# Binding a strand and its flanking helices in chorismate pyruvate-lyase

The site on bacterial chorismate pyruvate-lyase posed a problem of mixed chemistry. A binder had to cover exposed hydrophobic side chains on a strand and nearby helices while also accommodating backbone polar groups and charges of both signs.

The target sequence was: MKNRIYFINDASSMTARLKKMVGKDFYIKLHSQLPGKIEEEEAKLLNLEKDKEQVIRIVELGKKSQALIIARSILPSYLFEGDTAHCFNALGETPLGEILFQDPNLKRSSFEISKIDTRDHAWIKIFSLKEKKLWARRSIFYFKGKALLVFEVFLSEIKGSCNGAE

The starting binder, a 90-residue helical miniprotein, was: ESGPARGMLAKIRATKAKQRPQQNKMVRKIHGFQRELERAVESKNKDEARIALLKSLIRAGTRAYLKVPAKDFIEVDALRQKLAAIRAAD

Predicted starting complex, target first:
């Protein structure tokens, strides 16, 4: 079984595991976080109205200047209200996992793991990736009982970084 | 609702209404850049300098937008705390 498969299947915090593997060179880059129209499948998974805008967050996680993971998160508007508002309004370039895994009652769905065609995902095209097929992971988190969706794409360079982690 | 509580609710609504147009304008501007970026990366004659500029504008706009919601949240949250105190006194 490939090192990439072990990394993808582990249920622990992806951010914490990536930081441990990469070390001090870890970075996150916030590409955007804005209200926008979500995909119909995303709305169905989160039980949201398909035409209602939700917050869409696009980030890149990596080592030095090398991207290792790109992610699209759907953060429903209710996260920015009530008892979760302070976390999400101040999120910025803080990795989402650092907020989520502080909730001792965090729940999440089983991982949906598949090899995706990057051409089927408009948001991925802005990264100008060479590979057409990449492993991806999707899950629903319930943070303080409120659902959100995280879609992570694992770039081929992550294999070399896993071999060098200490 | 008591008279003071009704007054505080009205203040909260007025504050939110005053701030919403600015937030909407910022989002529309950034969405414009996003549409331009999508067209640019799909183009046969890719302009890499323009693509890099559009990405930079979207990131800068995002950072500016996020600071506006944080400011608005703090102000409205302070009003909500005052409303809770008024309701507790009733």
């Amino acid at each position: 079984m490939k090192n990439r498969i072990y990394f993808i299947n582990d249920a622990s915090s992806m951010t914490a595991r990536l930081k441990k593997m990469v070390g001090k060179d870890f970075y996150i880059k916030l590409h955007s976080q804005l209200p926008g129209k979500i995909e119909e499948e995303e709305a169905k998974l989160l039980n949201l109205e398909k035409d209602k805008e939700q917050v869409i967050r696009i980030v890149e996680l990596g080592k030095k200047s090398q991207a290792l993971i790109i992610a699209r998160s759907i953060l429903p508007s209710y996260l920015f209200e009530g008892d979760t508002a302070h976390c999400f309004n101040a999120l910025g370039e803080t990795p989402l996992g650092e907020i989520l895994f502080q909730d001792p009652n965090l729940k999440r769905s089983s991982f949906e793991i598949s090899k995706i065609d990057t051409r089927d995902h408009a948001w991925i095209k802005i990264f100008s990736l060479k590979e057409k097929k990449l492993w991806a992971r999707r899950s629903i988190f319930y943070f303080k009982g409120k659902a959100l969706l995280v879609f992570e794409v694992f770039l081929s360079e992550i294999k070399g970084s896993c071999n060098g982690a200490e | 609702e008591s008279g003071p509580a009704r007054g505080m609710l009205a203040k909260i609504r007025a504050t939110k209404a005053k701030q919403r147009p600015q937030q909407n304008k910022m989002v529309r501007k950034i969405h414009g850049f996003q549409r331009e970026l999508e067209r640019a990366v799909e183009s046969k004659n890719k302009d890499e300098a323009r693509i890099a500029l559009l990405k930079s504008l979207i990131r800068a706009g995002t950072r500016a937008y996020l600071k506006v919601p944080a400011k608005d949240f703090i102000e409205v949250d302070a009003l909500r705390q005052k409303l809770a105190a008024i309701r507790a006194a009733d």

All structures were computed, and every effect on binding is a prediction drawn from them rather than a measurement. Each mutant was compared with the incumbent, the best design up to that point.

## The first helix and the target strand

When Q34L was applied to the binder, predicted binding fell sharply. Q34, on the first helix, had only grazed target S32 and L34, and the mutant could not be placed reliably on the target. Leucine removed a polar amide at the strand's edge, but such sparse contacts did not explain so large a loss.

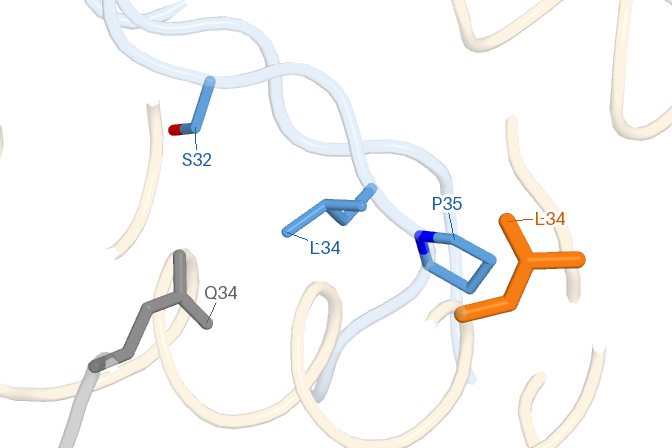
Q34L overlaid on the incumbent's pose near S32, L34 and P35, with the old side chain gray, the new one orange and target residues blue. Each close-up shows one of several predicted models, with close polar atoms joined by dashes; a bond that most other predictions lack is treated as absent in the text.

Our calculations indicated that I30V+E36D+E38L strongly disfavored complex formation. The smaller V30 still rested on target L34, D36 stayed clear of the target as E36 had, and L38 gained a contact with target K125. The pose shifted, however, and binder R59 moved away from the like charge of target K29. Neither that relief nor the added packing compensated, and no single mutation could be blamed.

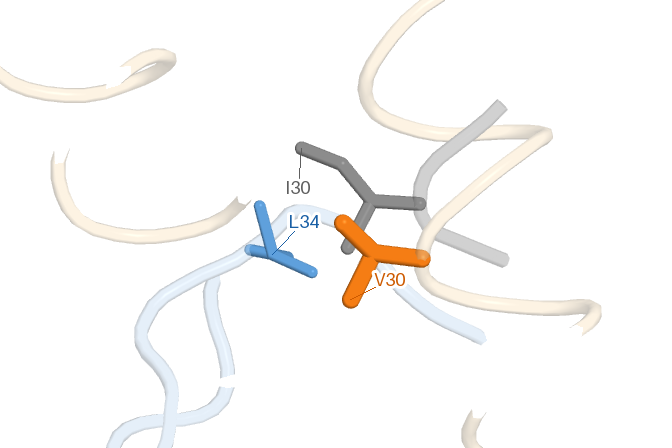
I30V beside target L34.

It seemed that Q34K+T62W+F73A left predicted affinity far lower, and no dependable complex emerged. On the second helix, T62 had fitted against target L30, S32 and Q33, and F73 against A85 and N89. Tryptophan may have crowded the strand, alanine removed an aromatic surface, and lysine put a charge near target L34, but these effects were inseparable.

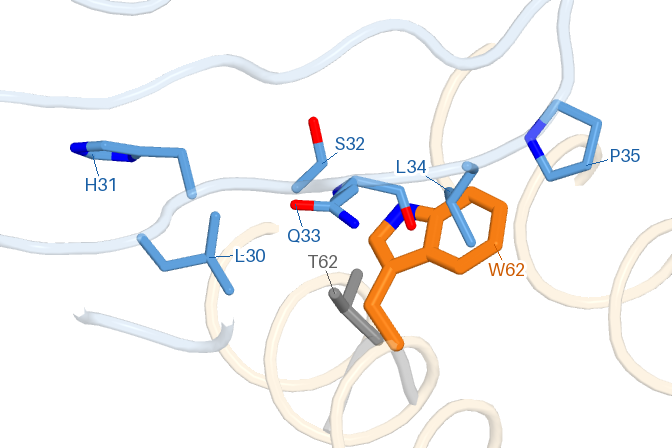
T62W overlaid on the incumbent's pose along target L30 to P35.

## The periphery of the interface

With K18R, the modelled binder appeared to bind about as tightly. This first-helix position kept its positive charge, and neither side chain held a lasting contact with the target.

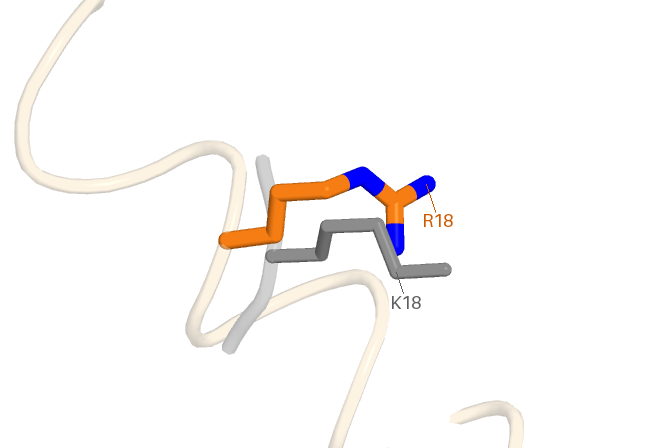
K18R, with no target residue close enough to be drawn.

The model suggested that S56Q left affinity roughly where it was. Although position 56 adjoined the target-binding K55 on the second helix, the longer glutamine found no steady partner, just as serine had found none.

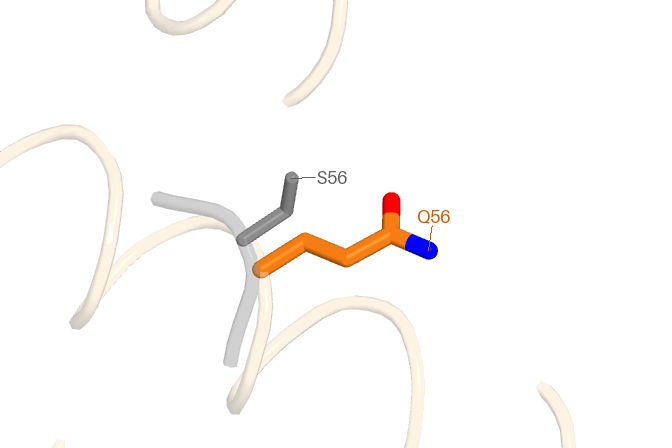
S56Q, with no target residue in the immediate vicinity.

When I74E was introduced, predicted binding stayed essentially flat. Neither residue engaged the target, which probably explained why a charge was tolerated next to binder F73. The starting design remained the incumbent.

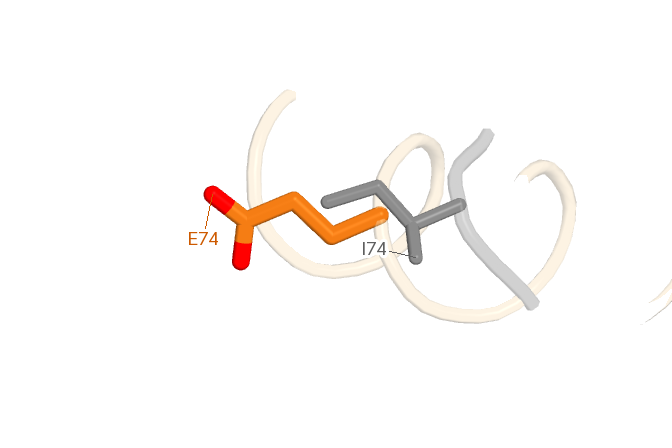
I74E, shown without target residues because none lay close enough.

## The central contacts of both helices

Our calculations indicated that E42R+Y65H+F73M weighed heavily against complex formation, leaving the binding geometry uncertain. Binder E42 had formed a salt bridge with target K125, so arginine replaced an attraction with a likely repulsion. Histidine offered a smaller, more polar ring than Y65 had laid on target L34 and P35, and methionine lacked the flat face of F73. Any of these could have contributed.

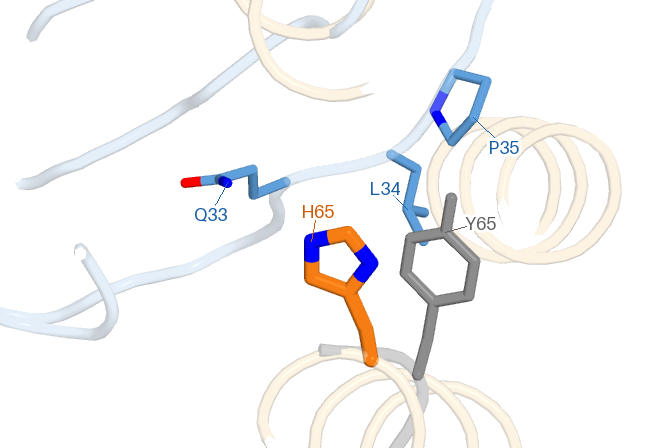
Y65H overlaid on the incumbent's pose beside target Q33, L34 and P35.

It seemed that L37A+R59Y+A70G left computed affinity much lower, with no trustworthy placement of the binder. L37 had covered target I126, whereas A70 had merely brushed N89. R59, despite the nearby positive charge of target K29, had packed against K29 and H31, hydrogen-bonded to the L30 backbone and paired with E93. Tyrosine could not supply that salt bridge, but the shortened side chain at 37 and a helix-loosening glycine were also plausible causes.

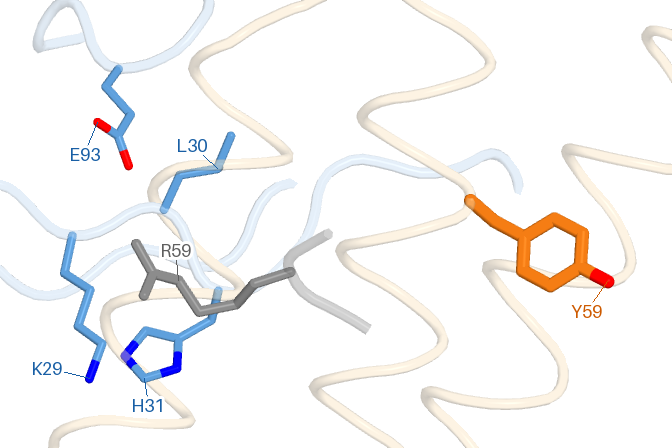
R59Y overlaid on the incumbent's pose among target K29, L30, H31 and E93.

With Y65F, the binder was predicted to bind far less tightly. It adopted a different pose, in which F65 met target P35 and E53 instead of L34 and P35. Only a hydroxyl had been removed, suggesting that this group helped set the ring's position, although no hydrogen bond was identified to account for it.

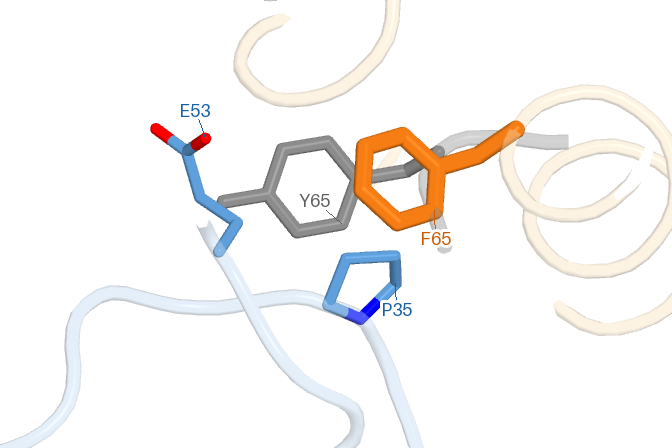
Y65F near target P35 and E53, with the old binder overlaid on the new pose.

The model suggested that H31K+L37W+L66N left affinity far lower than before, and it settled on no convincing arrangement. Binder H31 had hydrogen-bonded to the target P35 backbone, L37 had packed against I126, and L66 against Q33. Tryptophan may have been too bulky and asparagine too short and polar, though the combination concealed each mutation's share.

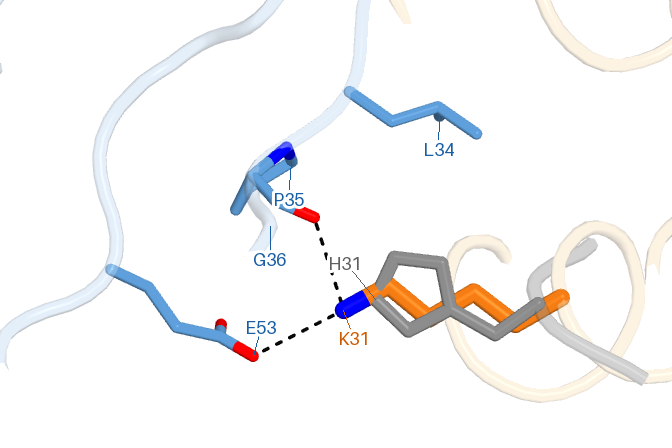
H31K near target L34, P35, G36 and E53.

## The flanking helices and the strand rim

When K18R+E38L+K44A was applied, predicted binding rose, and this mutant became the incumbent. Position 18 and loop position 44 remained out of contact. E38 had lacked a steady partner, but L38 lay against target A122 and K125, while binder V41 gained packing on I126. Leucine plausibly suited the alanine methyl group and the lysine's hydrocarbon stem. E38L was never tested alone, however, and had also appeared in the much poorer I30V+E36D+E38L, so its own contribution remained uncertain.

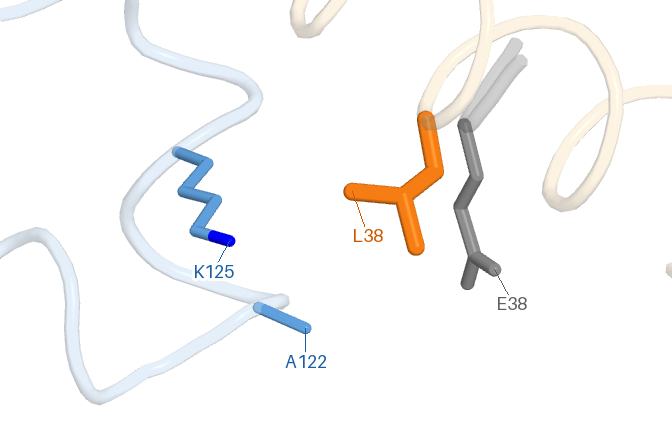
E38L beside target A122 and K125.

Our calculations indicated that H31K+A44K+S56A was about neutral toward complex formation, and it was not retained. K31 preserved the hydrogen bond to the target P35 backbone and added a salt bridge with E53, while positions 44 and 56 made no stable contact before or after. An exposed ion pair may gain little over hydration. Tolerance of K31 here also pointed toward L37W or L66N as the source of the earlier loss.

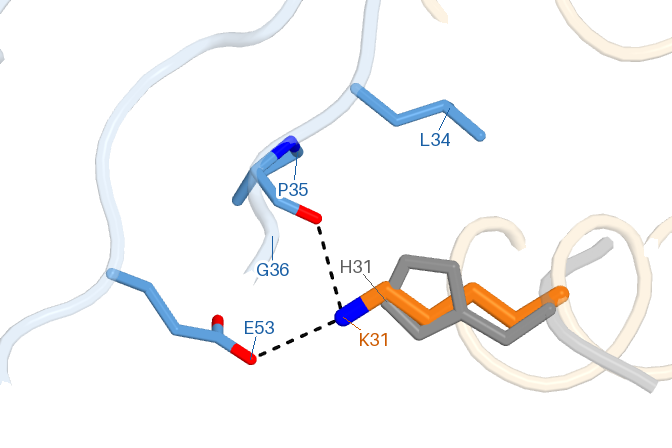
H31K with target L34, P35, G36 and E53.

It seemed that I30Y left predicted affinity greatly reduced. Isoleucine had packed against target L34, whereas the tyrosine mutant had no well-defined bound position. Since valine had kept that contact, albeit in a poorer design, the space probably suited a compact aliphatic group better than a large ring.

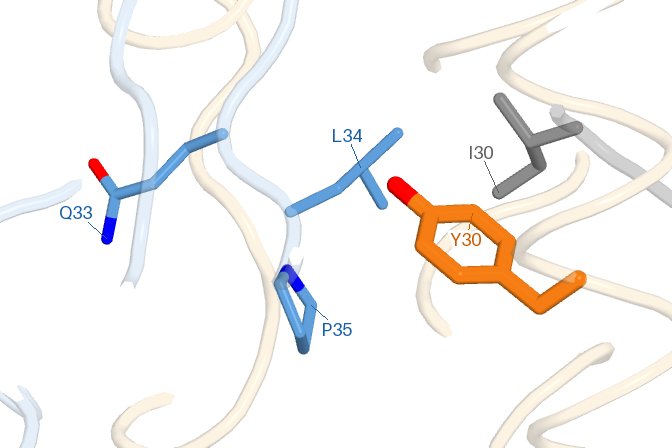
I30Y overlaid on the incumbent's pose near target Q33, L34 and P35.

With P69M, the modelled binder appeared to bind far more tightly, and it replaced the incumbent. Neither residue touched the target persistently, but binder D77, farther along the second helix, gained a hydrogen bond to target H86. Proline lacks a backbone NH and tends to bend helices, so its removal may have let this segment settle against the target.

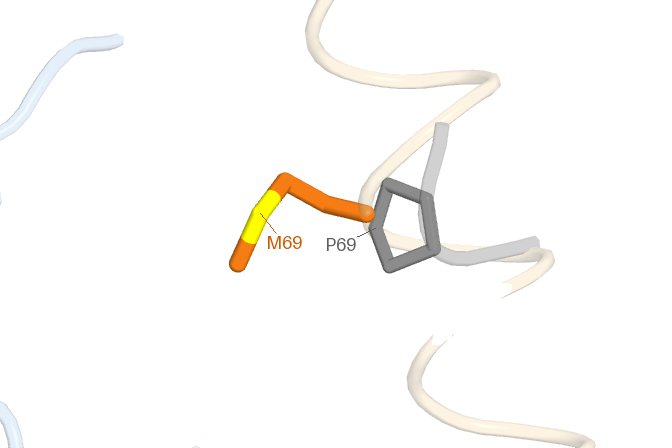
P69M, with no target residue near enough to be shown.

The model suggested that L38F left affinity about where it was, so leucine was kept. F38 retained the contact with target A122 but gave up K125, and binder V41 lost its packing on I126. Meanwhile, binder K55 packed against I126 and K16 formed a salt bridge with target E81. The larger ring apparently redistributed contacts without net benefit.

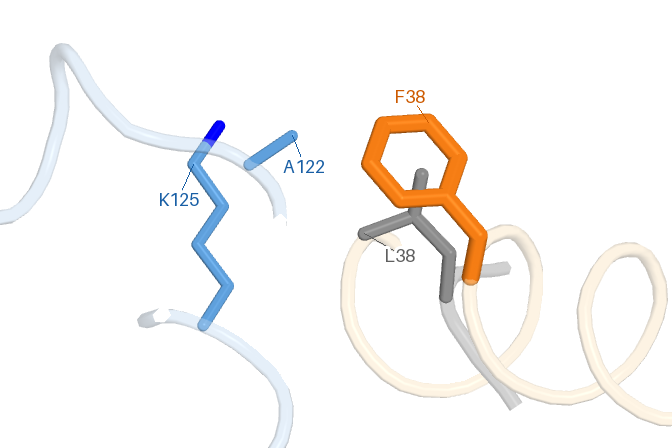
L38F beside target A122 and K125.

## The assembled interface

The best design carried K18R+E38L+K44A+P69M. It was predicted to bind far better than the starting binder, through a confidently modelled interface.

Its sequence was: ESGPARGMLAKIRATKARQRPQQNKMVRKIHGFQRELLRAVESANKDEARIALLKSLIRAGTRAYLKVMAKDFIEVDALRQKLAAIRAAD

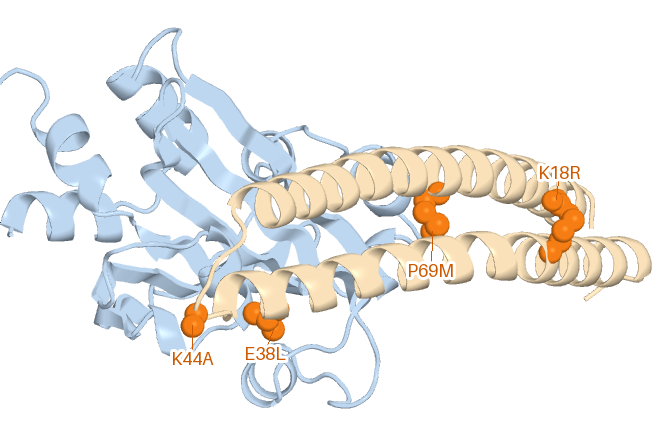
The final complex, with the target pale blue, the binder pale orange and side chains differing from the start as orange spheres.

The predictions favored close coverage of the target strand. Binder V27, I30 and Y65 supplied nonpolar surface for L34 and P35, with compact T62 and aliphatic L66 alongside Q33. Hydrogen-bond donors served the target backbone: histidine or lysine at binder position 31 for P35, R59 for L30, and K55 for I126 off the strand. The starting salt bridges from binder R59 and R63 to target E93 were absent from the best design.

On one flank, the favored design set hydrophobic L37, L38 and V41 against target A122, K125 and I126, with acidic E42 pairing with K125. On the other, aromatic F73 covered A85, H86 and N89, and D77 hydrogen-bonded to H86, with methionine preferred to proline at binder position 69.

The clearest changes to avoid, according to the predictions, were tyrosine at binder position 30, leucine at 34 and loss of the Y65 hydroxyl. Resizing positions 37, 62 or 73 and reversing the charge at 42 were also suspect, though tested only in combinations. Positions 18, 56 and 74 tolerated the substitutions tried, without predicted gain.